Designing a nanobody against a Sinomicrobium copper chaperone

A leucine projects from a helix of the target, an oily side chain beside a strand studded with aspartates. The target is a copper chaperone from Sinomicrobium, possibly one domain of it, and the binder is a nanobody. Every structure and outcome here is a computer's prediction, not a laboratory finding.

Target sequence: MKKEIPAIVEIFRTDITDPVRADICALVLSRHFPHAGIDFDLEDTDHILRIEDSDIDPEGIISVLKSMGITGDLL

Starting nanobody: EVQLAESGGGLVEPGGSLRLSCAASGRYLSVRAMGWGRQAPGKQRELVATISPGGSTDYVDSVKGRFTISRDNAKNTVYLQMNSLKPEDTAVYYCNAVVDLGGGRTRLSWGQGTQVTVSS

Backbone model:
Amino acid sequence: MKKEIPAIVEIFRTDITDPVRADICALVLSRHFPHAGIDFDLEDTDHILRIEDSDIDPEGIISVLKSMGITGDLL
Amino acid sequence: EVQLAESGGGLVEPGGSLRLSCAASGRYLSVRAMGWGRQAPGKQRELVATISPGGSTDYVDSVKGRFTISRDNAKNTVYLQMNSLKPEDTAVYYCNAVVDLGGGRTRLSWGQGTQVTVSS
């Protein structure tokens, strides 16, 4: 019998203001974290990135964001 | 909820061509970027091509000049024309779409995949 590890949700503040850039960011993140659920909320003043996965490496996510010139902070 | 339905996969000889289609459907559907990824046996999914709502495209280097992504915004459908296919293009091809959920929120969604096999 296999039991899936429960999903973890991590919330990041970003400096993304452009919806097109958020779209690209979601696609790039999905390459590095292929099982992650990826949502944005750009109307939130923190320009929220929400990641849902069975295991999350926040520093890895921040590193991918930095490679795109995006500042991200774990909330 | 959005549904992404891929079609057009199959078996083809090296040098051949295939055209993949993916239609997005759902209640109150608003679709932004669309694209294609692929997952070969024993490998992680890789991004293949993306297309913005305005038509700007991007490709992974291994398919440049051979694959062309296009979209029909009226039908919320994305296409991948694959020419000069090679055995290394063998993979399950997944459609993706960034869906506008309203209120400034978006979600990346993936389809179920369609098999492409390139072999003699």
């Amino acid at each position: 019998m296999k039991k899936e590890i429960p999903a973890i949700v991590e919330i990041f503040r970003t400096d993304i203001t452009d919806p097109v850039r958020a779209d690209i960011c979601a696609l790039v993140l999905s390459r590095h974290f292929p099982h992650a659920g990826i949502d944005f909320d750009l109307e939130d003043t923190d320009h929220i990135l929400r990641i849902e996965d069975s295991d999350i490496d926040p520093e890895g996510i921040i590193s991918v964001l930095k490679s795109m010139g995006i500042t991200g902070d774990l909330l | 909820e959005v549904q992404l339905a891929e079609s057009g996969g199959g078996l083809v000889e090296p040098g051949g061509s295939l055209r993949l289609s993916c239609a997005a459907s759902g209640r109150y559907l608003s679709v932004r970027a669309m694209g294609w990824g692929r997952q070969a046996p024993g490998k992680q999914r890789e991004l293949v091509a993306t297309i913005s709502p305005g038509g700007s495209t991007d490709y992974v280097d291994s398919v440049k000049g051979r694959f062309t992504i296009s979209r029909d915004n009226a039908k919320n459908t994305v296409y991948l024309q694959m020419n000069s296919l090679k055995p290394e293009d063998t993979a399950v091809y997944y459609c993706n779409a960034v869906v506008d959920l309203g209120g400034g929120r978006t979600r990346l969604s993936w389809g179920q995949g369609t098999q492409v096999t390139v072999s003699s």

Numbering runs sequentially along each chain, not by an antibody scheme, and all substitutions are in the binder. Initially its CDR3 loop pairs backbone to backbone with target Ile38, Phe40 and Leu42, while other binder residues meet the helix at target Asp23 and Leu27.

We begin with p.Val98Ile and p.Gly103Arg in CDR3. Val98 rests against target Asp23, and Gly103 grazes target Asp41 and Glu43. Predicted binding is stronger, and both are carried forward. Ile98 now also reaches target Leu27, while Arg103 remains marginal. Added hydrophobic contact is a plausible cause, though neither substitution is tested alone.

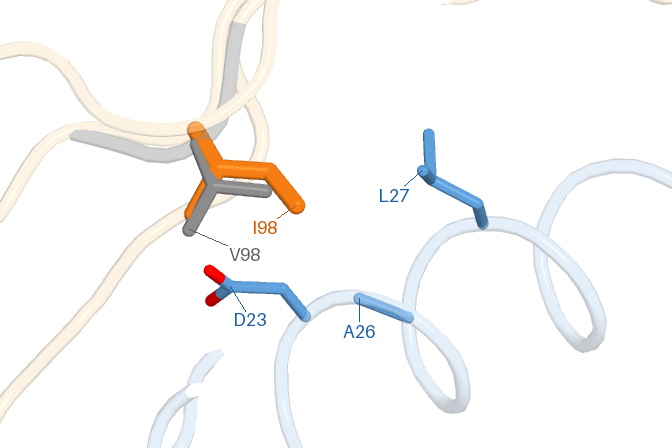
The p.Val98Ile substitution beside target Asp23, Ala26 and Leu27, with the old side chain gray, the new one orange and target residues blue. In every panel, a dashed line is a polar contact in that particular model; the text goes by what most predictions agree on, which may be fewer bonds.

Next, p.Thr50Leu changes a CDR2 residue touching target Leu27, and p.Arg107Pro changes a CDR3 residue that forms a salt bridge with target Asp39. The variant is predicted to bind far worse and has no reliable placement. Proline removes the charge and may distort the paired strand, but leucine could share the blame.

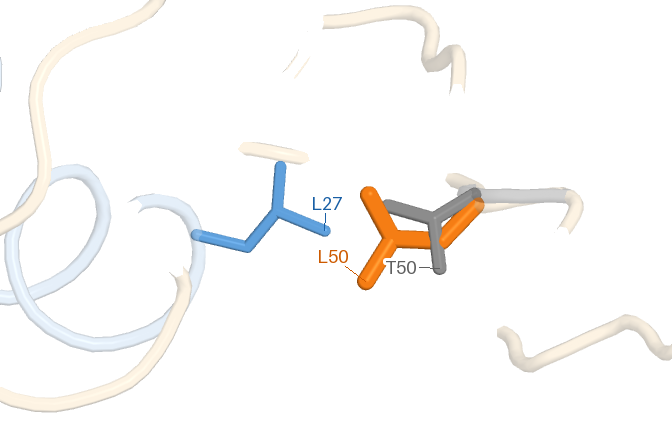
The p.Thr50Leu substitution near target Leu27, laid onto the earlier design's pose.

In p.Ile98Lys with p.Thr106Tyr, the old isoleucine contacts target Asp23 and Leu27, and the CDR3 threonine's backbone bonds to target Phe40. The pair is expected to reduce affinity sharply. The binding geometry becomes uncertain; a charge beside the leucine or a bulky ring at the strand could be responsible.

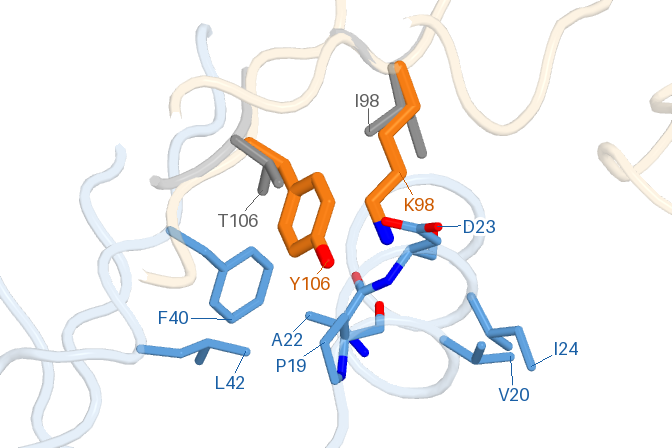
The p.Ile98Lys and p.Thr106Tyr substitutions near target Asp23 and Phe40, overlaid on the earlier pose.

Alone, p.Ile98Leu swaps the side chain lying against target Asp23 and Leu27 for its isomer. Predicted binding is weaker, so Ile98 stays. Leucine touches both residues too, but binder Arg32 loses contact with target Pro19. Branching close to the backbone may position the neighbors better.

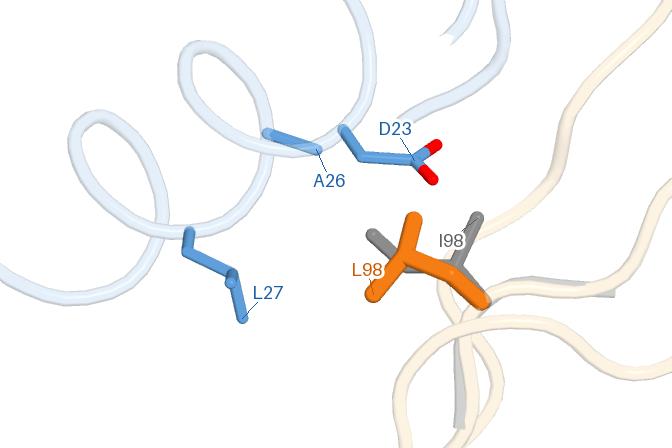
The p.Ile98Leu substitution with target Asp23, Ala26 and Leu27.

With p.Arg105Tyr we change a CDR3 residue that leans on target Asp41. This is expected to enhance affinity, and the variant becomes the best design so far. Tyr105 contacts both target Asp39 and Asp41 and hydrogen bonds to Asp39. Its ring probably supplies a broad surface while holding a hydroxyl near the carboxylate.

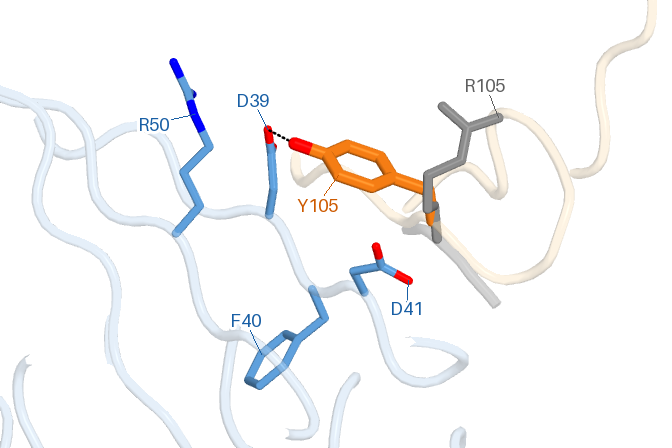
The p.Arg105Tyr substitution among target Asp39, Phe40, Asp41 and Arg50.

In CDR1, p.Arg32Lys replaces an arginine that touches target Pro19 and Asp23, hydrogen bonding to the former's backbone and forming a salt bridge with the latter. The variant is predicted to bind worse. Lysine keeps only the salt bridge. Elsewhere, binder Leu108 gains helix contacts, but binder Gln44 and Arg45 release target Pro34, and binder Thr50 leaves target Leu27. Arginine's branched tip apparently links two partners where lysine manages one.

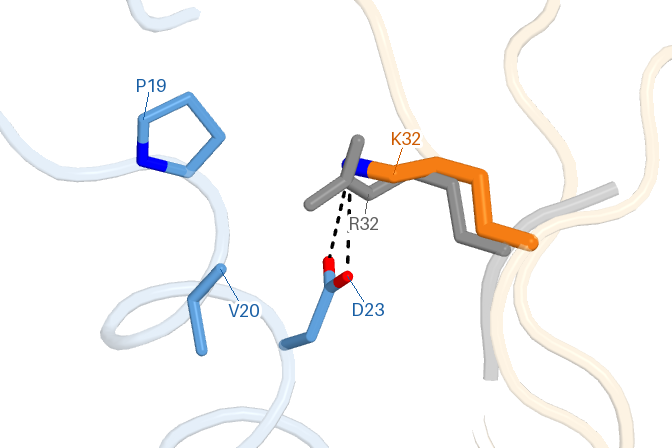
The p.Arg32Lys substitution facing target Pro19, Val20 and Asp23.

The same p.Arg32Lys, at target Pro19 and Asp23, is now joined by p.Ser52Asp, at a CDR2 position without stable target contact. Predicted binding is much weaker. Lys32 again keeps just its salt bridge, and Asp52 finds no partner. The larger loss suggests a cost from the aspartate, perhaps repulsion from the acidic target, though the contacts do not establish this.

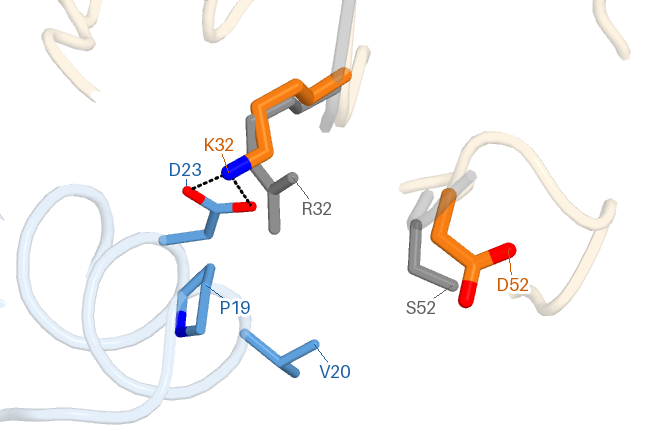
The variant with p.Arg32Lys and p.Ser52Asp, shown near target Pro19, Val20 and Asp23.

Two CDR3 neighbors change in p.Arg107Tyr with p.Leu108Tyr. Arg107 pairs with target Asp39, while Leu108 meets target Ile38 through side-chain contact and a backbone hydrogen bond. Expected affinity falls steeply, and no dependable complex emerges. Lost charge, crowding or both may be at work.

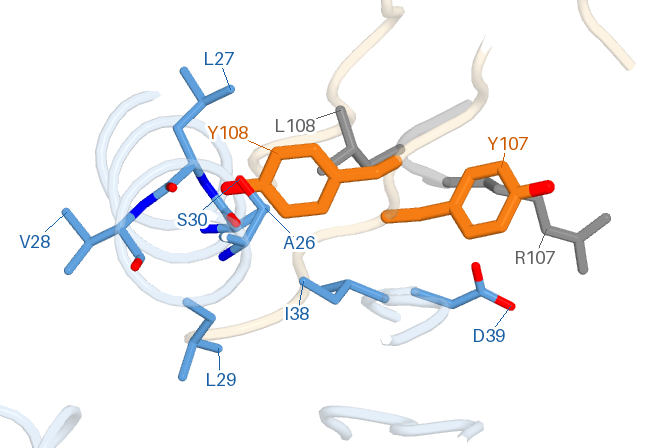
The p.Arg107Tyr and p.Leu108Tyr substitutions near target Leu27, Ile38 and Asp39, superimposed on the earlier pose.

The substitution p.Ser30Gly concerns a binder CDR1 serine with no lasting target contact. Predicted binding is essentially unchanged, and the serine is kept. Glycine makes no steady contact either, consistent with a position outside the interface.

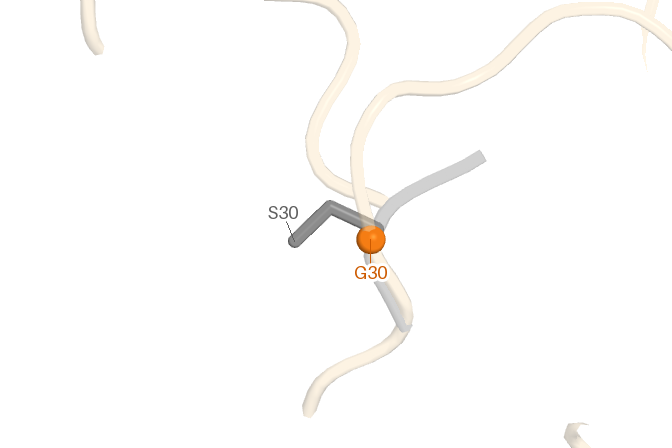
The p.Ser30Gly substitution, with no target residue near enough to draw.

Now take p.Ala33Val with p.Thr106Ala. Ala33, in CDR1, only brushes target Asp23 and Leu27, and Thr106 bonds to the backbone of target Phe40. This variant is predicted to bind much worse. Val33 settles against target Leu27, Ala106 retains the backbone bond, and binder Tyr105 gains target Phe40, but binder Arg32 loses its close packing with target Pro19 and Asp23. Valine may displace its neighbor, or threonine's side chain may matter; the effects cannot be separated.

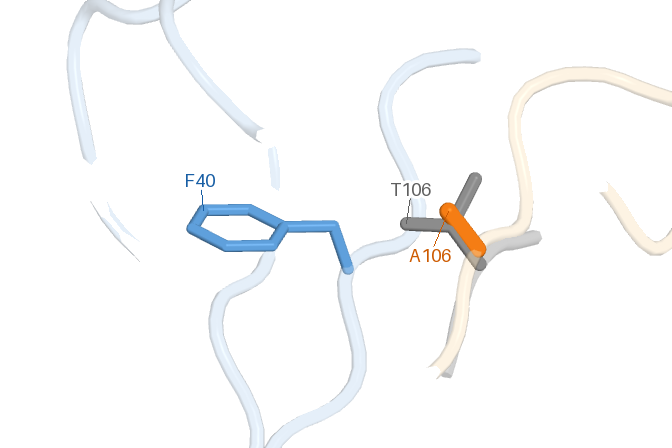
The p.Thr106Ala substitution beside target Phe40.

Next, p.Leu108Ala shortens the side chain that lies against target Ile38. It is expected to reduce affinity greatly, and the binder's position becomes doubtful. Alanine can still form backbone bonds, so leucine's hydrophobic bulk is probably needed to secure the strand pairing.

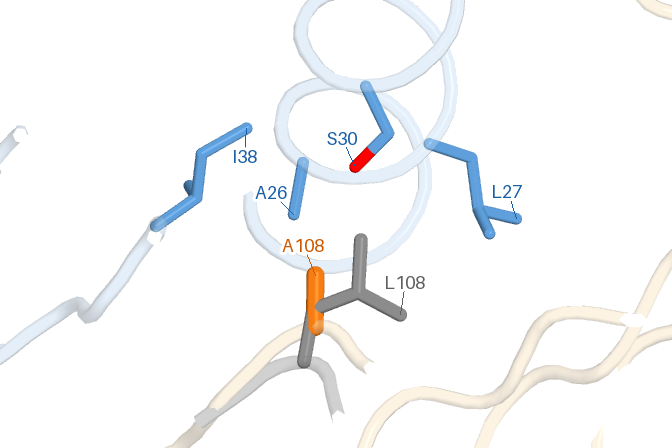
The p.Leu108Ala substitution near target Ala26, Leu27, Ser30 and Ile38.

With p.Tyr105Phe, a single hydroxyl is removed from the residue spanning target Asp39 and Asp41. Predicted binding is far weaker. Phe105 still touches Asp41 but loses both the hydrogen bond and the contact with Asp39. A bare ring seems ill suited to this acidic patch, which points to the hydroxyl as central to tyrosine's advantage.

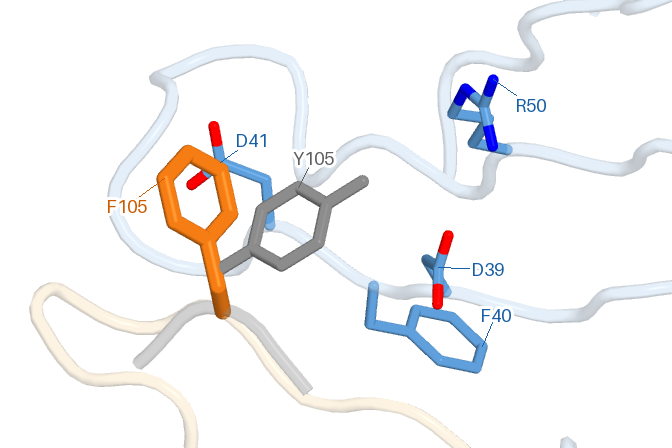
The p.Tyr105Phe substitution among target Asp39, Phe40, Asp41 and Arg50.

The substitution p.Thr106Asn alters the residue whose backbone pairs with target Phe40. The variant is predicted to bind far worse, with no trustworthy docked arrangement. Threonine's branched side chain favors an extended strand more than asparagine does, so even a backbone contact may depend on side-chain shape.

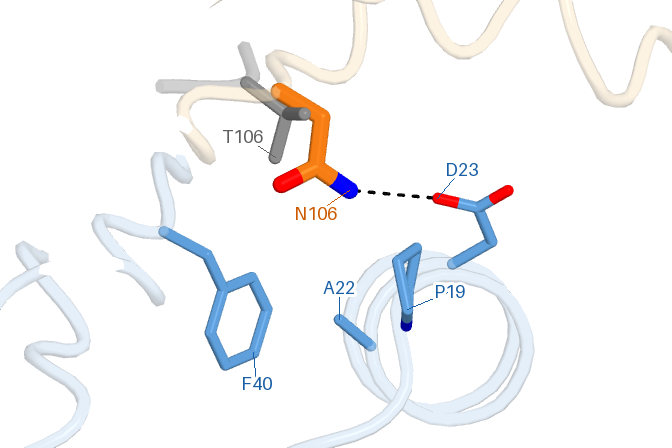
The p.Thr106Asn substitution with target Pro19, Ala22, Asp23 and Phe40.

Together, p.Thr106Asp and p.Leu108Phe replace the residues paired with target Phe40 and Ile38. Expected affinity drops heavily, and the complex is poorly defined. Aspartate is a weak strand former and brings negative charge near target Asp23, while phenylalanine may be too large. Either could explain the loss.

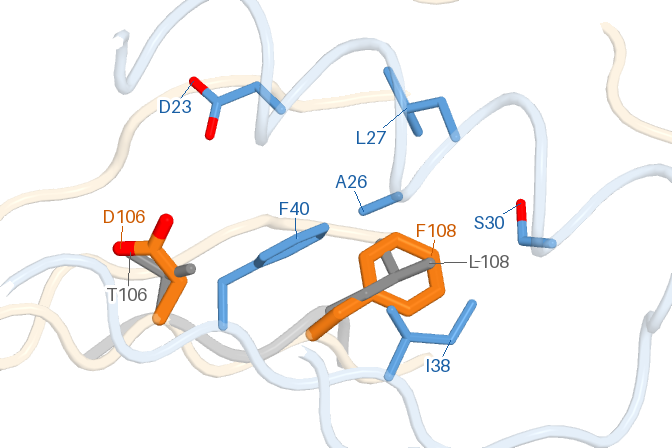
The p.Thr106Asp and p.Leu108Phe substitutions near target Asp23, Ile38 and Phe40, laid onto the earlier pose.

In p.Arg32Lys with p.Tyr105Leu, the old residues engage target Pro19 and Asp23, and target Asp39 and Asp41, respectively. Predicted binding is much weaker. Lys32 holds only Asp23 and Leu105 only Asp41, while binder Leu47 and Thr50 slip off target Leu27. Both replacements give up a hydrogen bond, so each probably contributes.

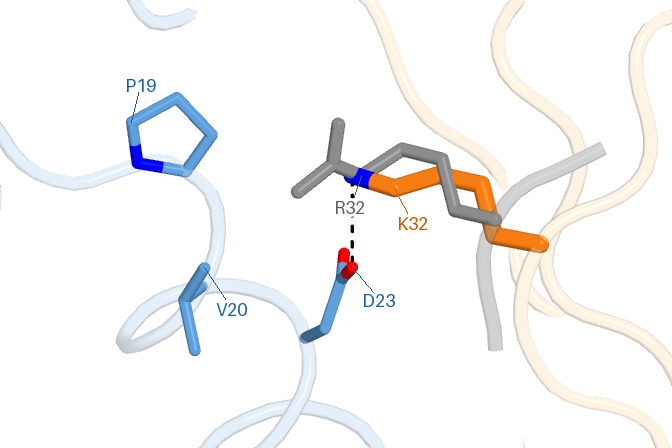
The p.Arg32Lys substitution of this variant, with target Pro19, Val20 and Asp23.

By itself, p.Arg107Tyr replaces the salt-bridge partner of target Asp39. It is expected to reduce affinity severely, and the binder cannot be placed with assurance. This substitution is thus damaging even with Leu108 intact, probably because a neutral ring cannot replace the charge pair.

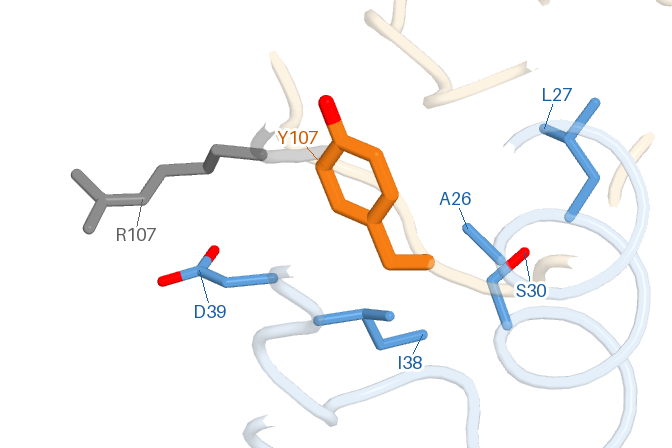
The p.Arg107Tyr substitution near target Ile38 and Asp39, overlaid on the earlier pose.

The combination of p.Tyr105Glu and p.Arg107Leu changes both residues that contact target Asp39, the first of which also touches target Asp41. The variant is predicted to bind far worse and lacks a credible orientation. Putting an acid beside two aspartates while removing a positive charge likely turns attraction into repulsion.

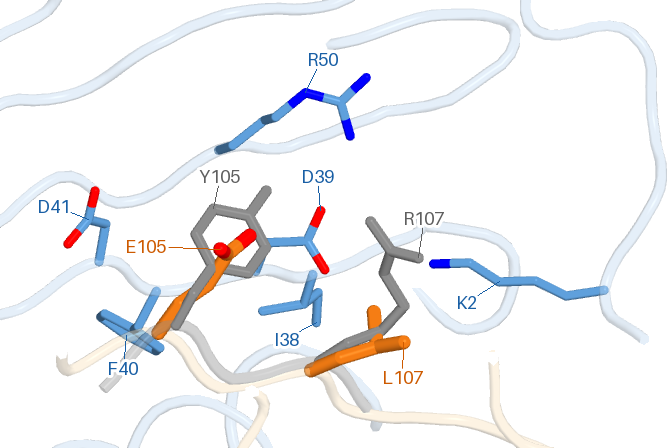
The p.Tyr105Glu and p.Arg107Leu substitutions around target Asp39, Asp41 and Arg50.

The best design overall carries p.Val98Ile, p.Gly103Arg and p.Arg105Tyr. Its interface is modelled with confidence, and it is predicted to bind far better than the starting nanobody.

Final nanobody: EVQLAESGGGLVEPGGSLRLSCAASGRYLSVRAMGWGRQAPGKQRELVATISPGGSTDYVDSVKGRFTISRDNAKNTVYLQMNSLKPEDTAVYYCNAIVDLGRGYTRLSWGQGTQVTVSS

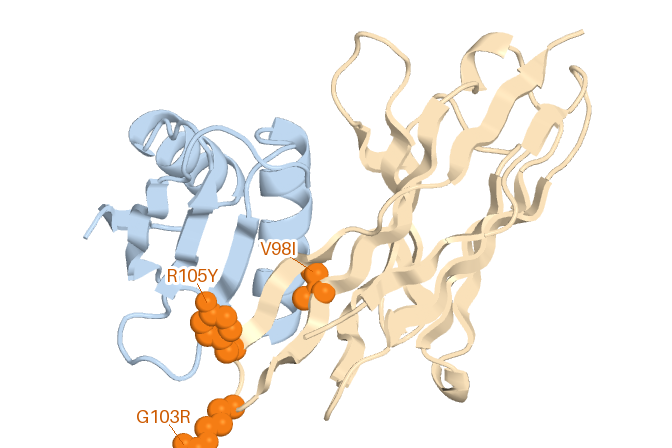
The whole final complex, with the target pale blue, the binder pale orange and the side chains that differ from the start as orange spheres.

Against this target, the predictions favor a CDR3 strand paired with target Ile38 and Phe40, with threonine at binder position 106 and leucine at 108. Target Asp39 is best served by two binder residues, Tyr105 offering a hydroxyl and Arg107 a positive charge. On the helix, binder Arg32 links target Pro19 and Asp23, while binder Ile98, Leu47 and Thr50 gather around target Leu27. Binder Gln44 and Arg45 add framework contacts with target Pro34, though they are never varied.

The predictions disfavor removing the hydroxyl at binder position 105 or the charge at 107, shrinking 108, and placing asparagine at 106. Added acids also fare poorly, although they appear only alongside other substitutions. Even conservative exchanges, lysine at 32 or leucine at 98, weaken predicted binding, so shape and hydrogen-bonding geometry deserve as much attention as charge and hydrophobicity.